The target is the sigma subunit of an AP complex from Euthyneura, the small chain of an adaptor that sorts cargo into transport vesicles.

Target sequence: MILFFLIVNKQGRVRIRRNYQHCEESVREHRDTAVINKCLQRTNKQCNFFSHETMTVVYRKFTTLSLICGVTKEENELAVQELLNVFMDCLVSYFQNVSELDIVYNMERVYMILDEVIVNGSAAFTSKERVLIPLQLLDAGS

Starting design, a 74-residue minibinder: SDDDAANVNPAEFNEEELQDLIDELVATQEELLALRAAGPGAPNYYYRRRRLRRRIRRLLLIIRRIAAYLAAQQ

The site combines a loop and strand bearing the target's Asn9, Arg13 and Arg15 with a helical surface running from Glu100 to Tyr111. The binder lays its first helix across both, while its second helix meets target Tyr105. All structures here are predicted, and the outcomes are computed from their interfaces rather than measured.

## Design 1

With Gln19Ile and Asp20Tyr in the first helix, the design scores below the start, which remains the parent sequence. Gln19 hydrogen-bonds to the target's Asn9, Arg13 and Arg15, and Asp20 forms a salt bridge with Arg13. Isoleucine only rests against Arg13 and tyrosine grazes it. Either loss of polar pairing could be responsible.

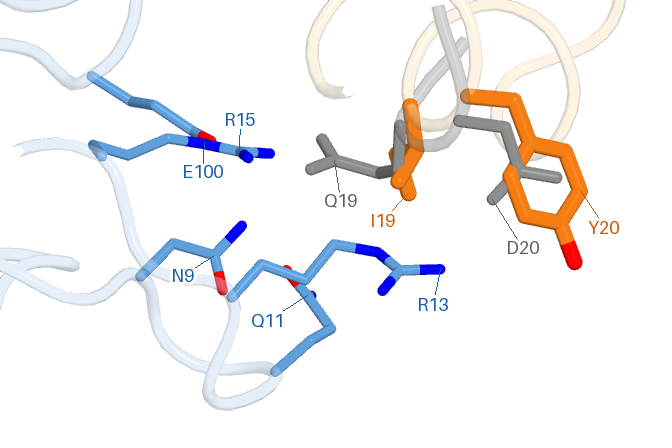
Gln19Ile and Asp20Tyr near target Asn9, Arg13 and Arg15, with old side chains gray, new ones orange and target residues blue. The close-ups each come from a single predicted structure, whose polar contacts are dashed; some don't hold up in repeat predictions, and the text doesn't count them.

## Design 2

Glu30Ile and Arg36Lys increase predicted affinity, and both enter the parent sequence. Position 30 trades a salt bridge with target Arg17 for a glancing contact with Met107, while Lys36 keeps the bridge to target Glu108. Binder Gln29 gains a hydrogen bond to the backbone of target Tyr105, and binder Leu33 reaches Met107. The benefit may lie in how the helix settles, though neither edit can be credited alone.

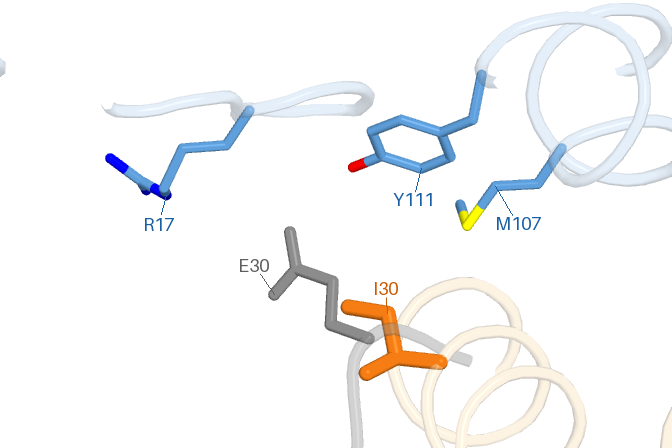
Glu30Ile beside target Arg17, Met107 and Tyr111.

## Design 3

Lys36Glu with Ile66Val scores far below the parent sequence. Position 66, in the second helix, makes no lasting contact either way, but position 36 loses its salt bridge to target Glu108. The binder shifts, and its Gln29 lets go of the backbone of target Val104 and Tyr105. Reversing the charge opposite an acid is the likely cause.

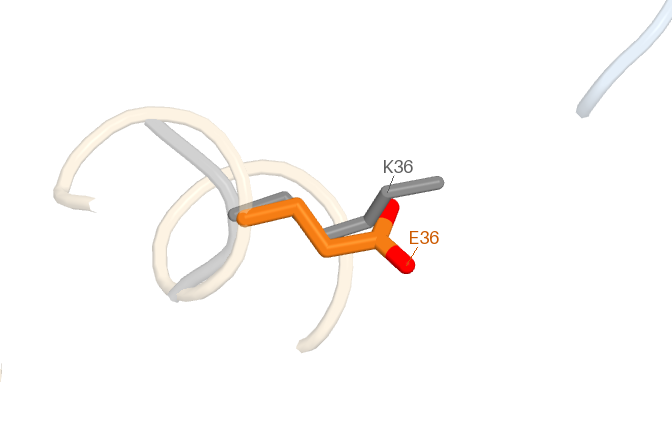
Lys36Glu, with the parent binder superimposed on the new pose.

## Design 4

Predicted affinity decreases with Asp23Ser and Ile56Phe. Binder Asp23 pairs with both Arg13 and Arg15 of the target, whereas neutral serine manages only a hydrogen bond to Arg15. Position 56 lies against target Tyr105 before and after, so I suspect the lost charge, without excluding the added bulk.

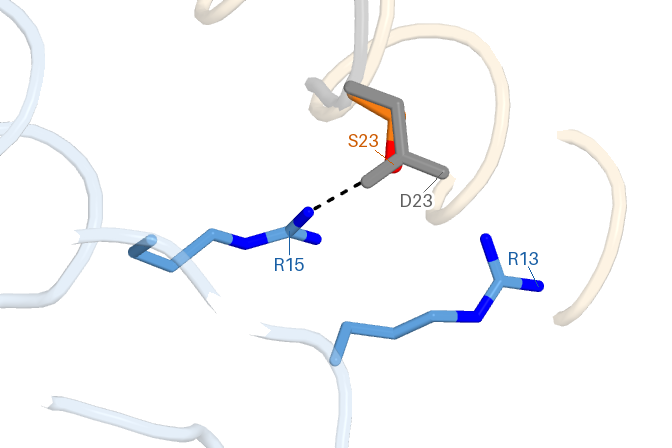
Asp23Ser facing target Arg13 and Arg15.

## Design 5

Glu15Tyr and Ile22Glu bring a large decrease in predicted affinity. Binder Glu15 has only a faint contact with target Gln11 to lose. Ile22 sits against the target's Arg15 and Leu101; glutamate there gains a salt bridge to Arg15 but also approaches target Glu100. Repulsion and the cost of burying a charge probably outweigh the new bridge.

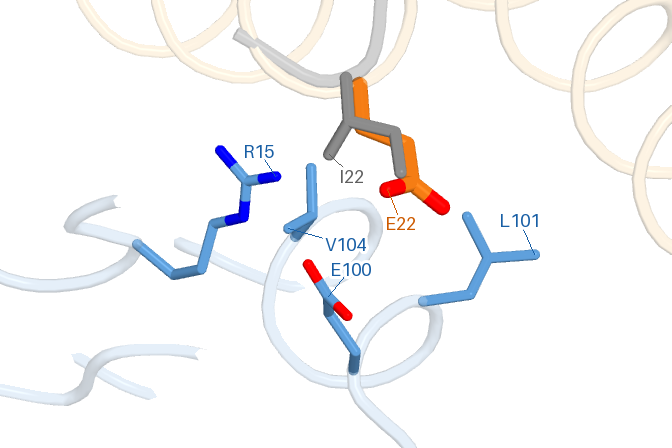
Ile22Glu among target Arg15, Glu100, Leu101 and Val104.

## Design 6

The pair Leu33Trp and Lys36Tyr scores far below the parent sequence. Tryptophan covers the same target residues as leucine: Met107, Glu108 and Tyr111. Tyrosine, however, gives up the salt bridge to Glu108 and finds no stable partner. That loss echoes design 3, although the large indole may also fit poorly.

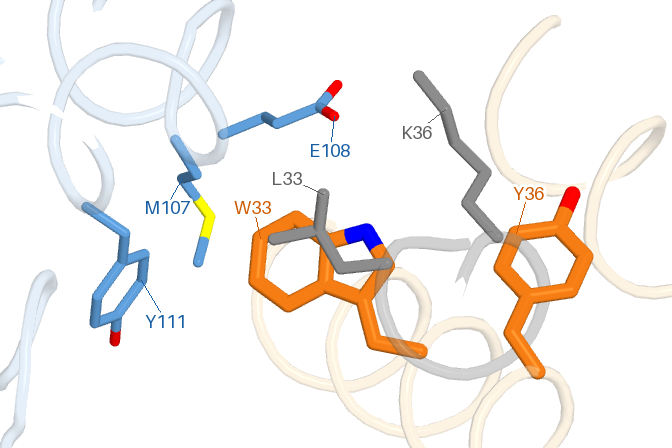
Leu33Trp and Lys36Tyr with target Met107, Glu108 and Tyr111.

## Design 7

Ile30Glu with Leu60Met scores above the parent sequence and replaces it. The restored Glu30 now leans on target Met107 and hydrogen-bonds to Tyr111. On the second helix, Met60 drops leucine's contact with target Leu101 but stays against Tyr105 and adds a backbone hydrogen bond to it. These bonds plausibly outweigh the one that binder Gln29 loses to Tyr105.

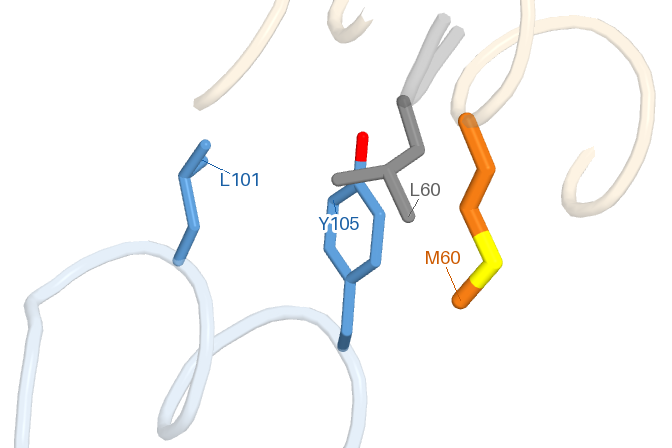
Leu60Met beside target Leu101 and Tyr105.

## Design 8

With Ile22Glu and Gln29Met, predicted affinity decreases sharply. Glu22 again bridges to target Arg15 at the price of sitting near Glu100. Met29 contacts the target's Tyr105 and Met107, but has no amide to replace glutamine's hydrogen bond to the Val104 backbone. Both hydrogen bonds gained in design 7 also vanish, and both edits may contribute.

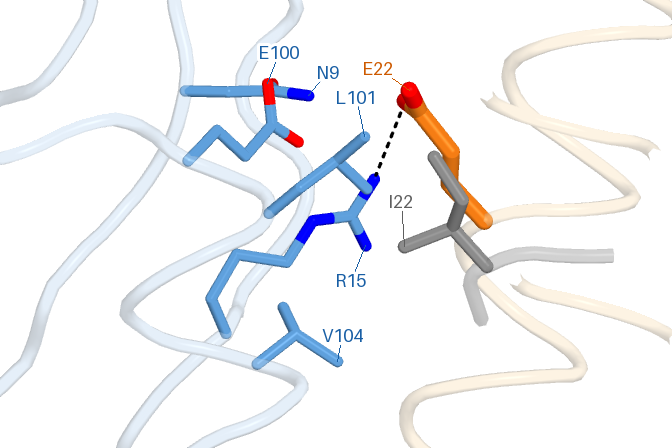
Ile22Glu with target Arg15, Glu100, Leu101 and Val104.

## Design 9

Ala38Glu and Leu in place of Met at position 60 (Met60Leu) score below the parent sequence. Position 38 stays clear of the target. Leu60 still touches target Tyr105 but lacks the backbone hydrogen bond, and binder Glu30 loses its bond to target Tyr111. This suggests that methionine matters, though an indirect effect of Glu38 remains possible.

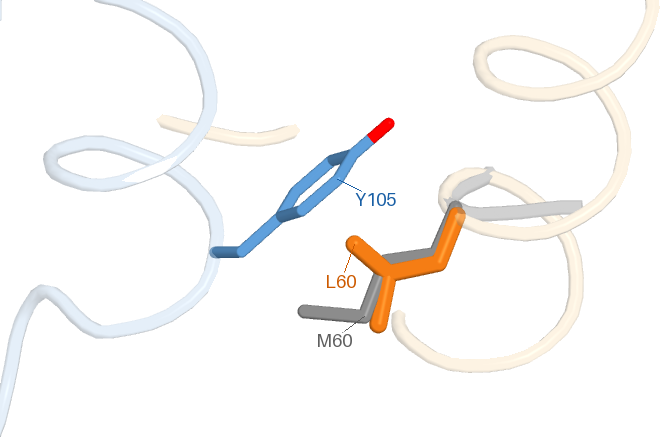
Met60Leu next to target Tyr105.

## Design 10

Combining Asp23Glu and Lys36Tyr greatly decreases predicted affinity. The longer acid at 23 preserves the salt bridges to target Arg13 and Arg15, while Tyr36 merely brushes target Glu108. As in designs 3 and 6, the missing positive charge at 36 is the simplest explanation.

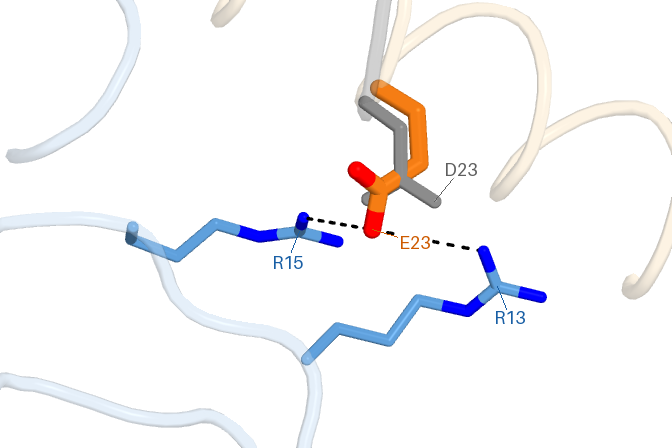
Asp23Glu facing target Arg13 and Arg15.

## Design 11

Glu16Tyr and Ala67Trp leave predicted affinity about unchanged, and neither is kept. Position 16 only skims target Arg13 with either side chain. Trp67 adds packing against target Glu100 and Leu101, and the contacts do not explain why this brings no benefit.

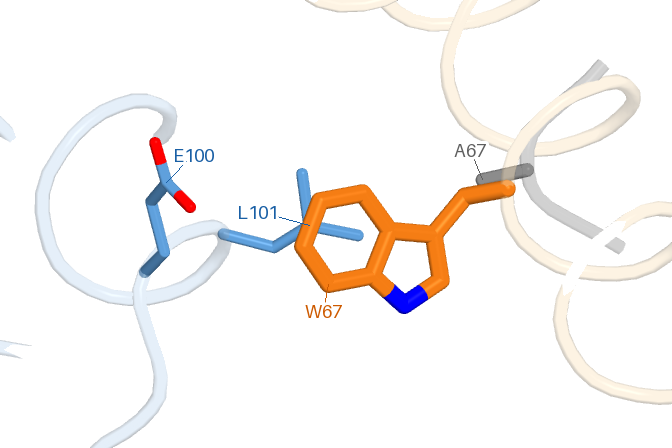
Ala67Trp near target Glu100 and Leu101.

## Design 12

Predicted affinity increases with Leu33Phe and Ile63Val, giving a new parent sequence. Phe33 retains leucine's contacts with target Glu108 and Tyr111 and extends to Met107; an aromatic ring is a natural neighbour for methionine and tyrosine. Val63, though smaller, settles against target Tyr105, which isoleucine hardly reached. Closer packing at either position could account for the gain.

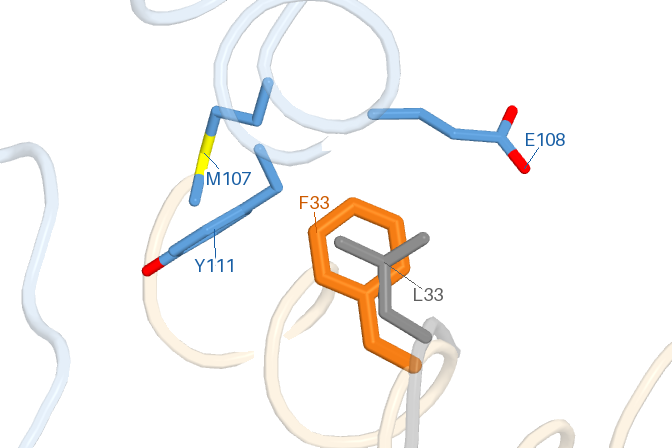
Leu33Phe with target Met107, Glu108 and Tyr111.

## Design 13

Gln29Glu and Glu30Lys together score far below the parent sequence. A carboxylate at 29 cannot donate a hydrogen bond, and the link to the backbone of target Val104 disappears. Lys30 leaves the target's Met107 and Tyr111 and brings a positive charge close to Arg17. Both changes look unfavorable.

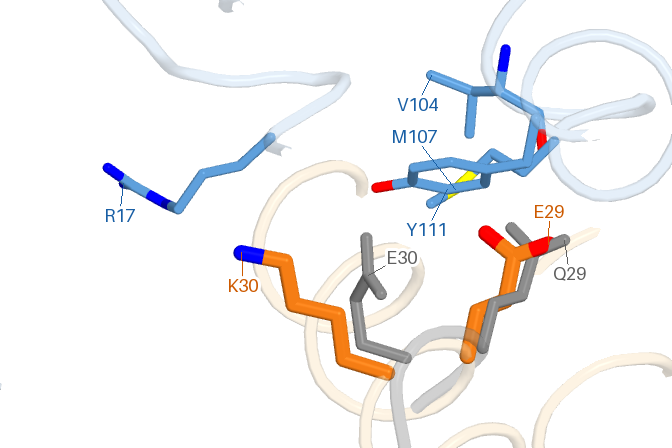
Gln29Glu and Glu30Lys among target Arg17, Val104, Met107 and Tyr111.

## Design 14

Gln29Phe with Leu61Arg decreases predicted affinity steeply. Position 61 does not engage the target. Phe29 contacts target Met107, Glu108 and Tyr111 but forfeits the bond to Val104, while binder Leu25 and Val26 lose their respective contacts with target Tyr105 and Val104. The ring apparently cannot hold the helix where the amide does.

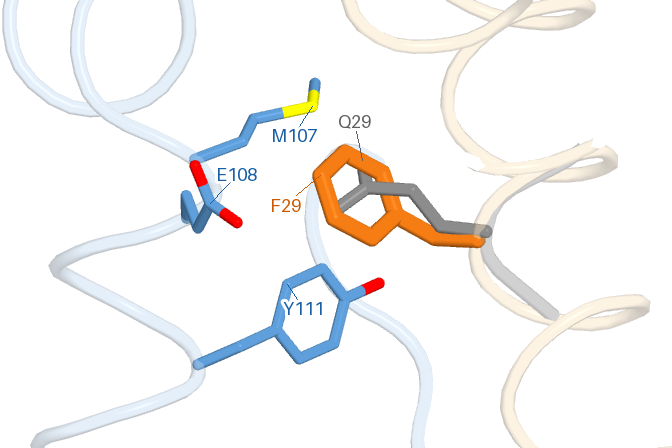
Gln29Phe near target Met107, Glu108 and Tyr111, with the parent binder superimposed on the new pose.

## Design 15

Carrying Phe33Met and Lys36Arg, this design scores about level with the parent sequence, which stays in place. Methionine keeps the packing against target Met107 and Tyr111, and arginine keeps the salt bridge to Glu108. Binder Glu30 loses its hold on Met107 and Tyr111 at no evident net cost.

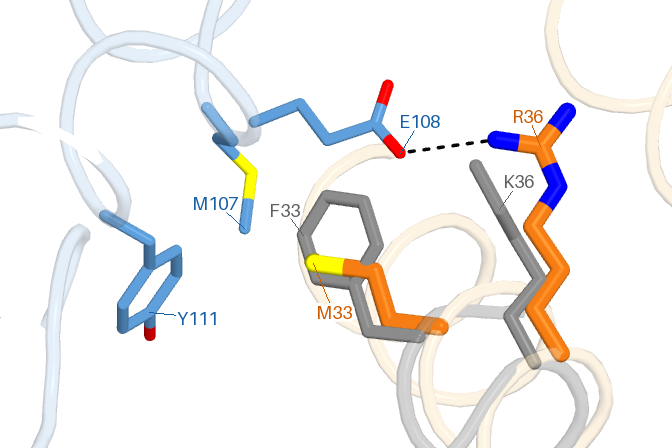
Phe33Met and Lys36Arg beside target Met107, Glu108 and Tyr111.

## Design 16

Gln19Leu and Phe33Met make little difference to predicted affinity and are not carried forward. Met33 reaches the same target residues as phenylalanine. Leu19 exchanges all of glutamine's hydrogen bonds for packing against target Gln11, so that polar network seems less important than it looks.

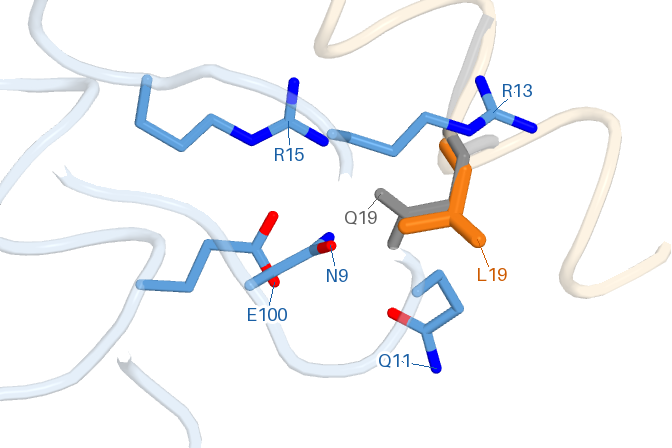
Gln19Leu near target Asn9, Gln11, Arg13 and Arg15.

## Design 17

With Gln19Ile and Phe33Gln, the design scores far below the parent sequence. Ile19 rests on target Gln11 and Arg13 without hydrogen bonds. Gln33 withdraws from target Met107 and Glu108 and scarcely meets Tyr111. Comparison with design 16 points to lost hydrophobic packing at 33, although isoleucine at 19, also present in design 1, may share the blame.

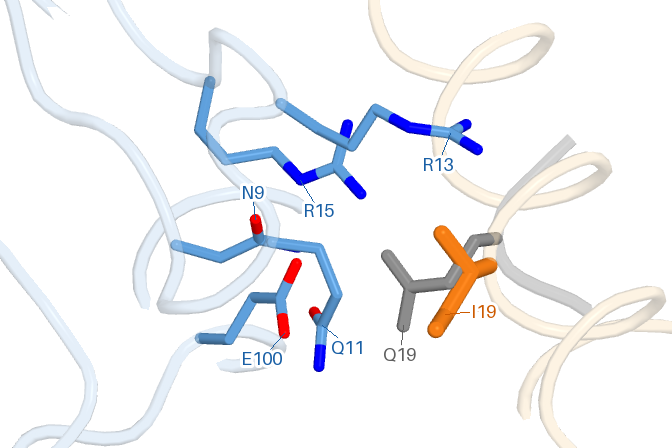
Gln19Ile near target Asn9, Gln11, Arg13 and Arg15.

## Design 18

Leu25Pro and Gln29Met produce a large decrease in predicted affinity. Position 25 moves from target Val104 and Tyr105 to Met107, and position 29 loses its bond to Val104 and ends up against target Tyr111. Proline probably distorts the helix, compounding the loss of the amide.

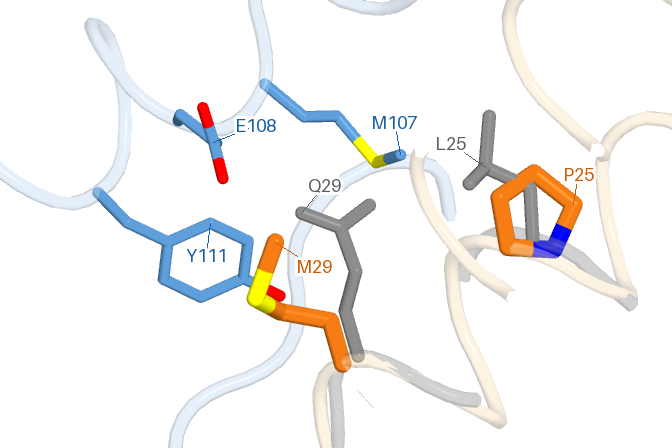
Leu25Pro and Gln29Met near target Met107, Glu108 and Tyr111, with the parent binder superimposed on the new pose.

## Design 19

Asp20Trp with Glu30Ala scores below the parent sequence. Tryptophan replaces the salt bridge to target Arg13 with a marginal contact, and alanine is too short to reach target Met107 or Tyr111. Since designs 15 and 16 tolerate losing those Glu30 contacts, Asp20 may be the greater loss.

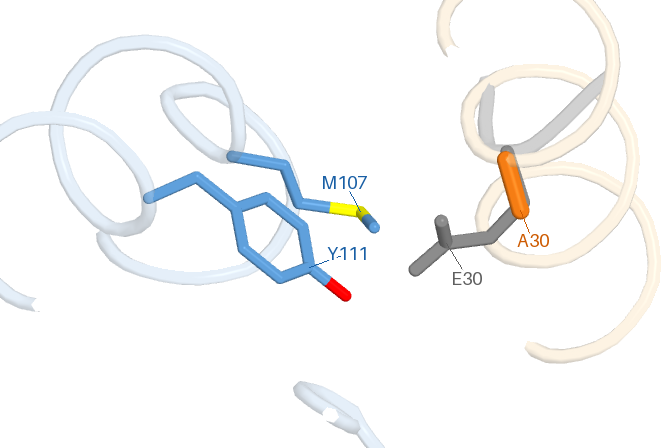
Glu30Ala beside target Met107 and Tyr111.

## What the target wants

Design 12 is the best overall. It scores far above the start, with a confidently predicted interface, and carries Leu33Phe, Arg36Lys, Leu60Met and Ile63Val, position 30 having returned to glutamate.

Final sequence: SDDDAANVNPAEFNEEELQDLIDELVATQEELFALKAAGPGAPNYYYRRRRLRRRIRRLMLIVRRIAAYLAAQQ

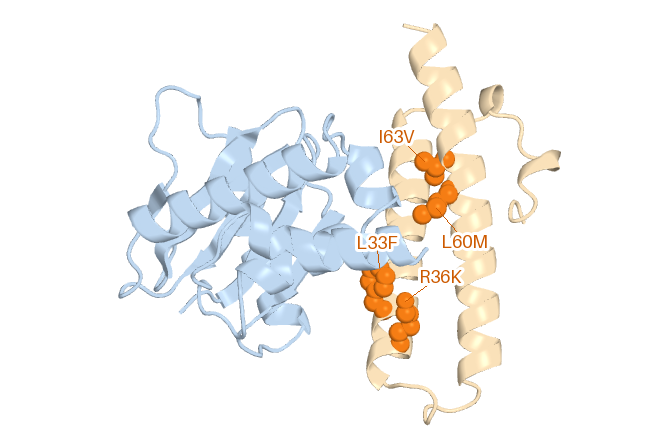
The final complex, with the target pale blue, the binder pale orange and side chains that differ from the start as orange spheres.

Because the edits come in pairs, preferences at single positions are inferences. The predictions favor a first helix that matches the target's charges at both ends of the site: acids at binder positions 20 and 23 for the target's Arg13 and Arg15 patch, and lysine or arginine at 36 for target Glu108.

Between them, they favor hydrophobic Ile22, Leu25 and Val26 around target Val104, Gln29 bonded to that residue's backbone, and phenylalanine or methionine at 33 over target Met107 and Tyr111. On the second helix, Met60 and Val63 suit target Tyr105. Binder positions 19 and 30 allow some variation, with glutamine and glutamate in the best design.

The changes to avoid, on these predictions, are removing the positive charge at 36 or the acids at 20 and 23, replacing Gln29, making 33 polar, and putting proline within the first helix. Like charges should also be kept apart, which means no acid at 22 beside target Glu100 and no lysine at 30 beside target Arg17.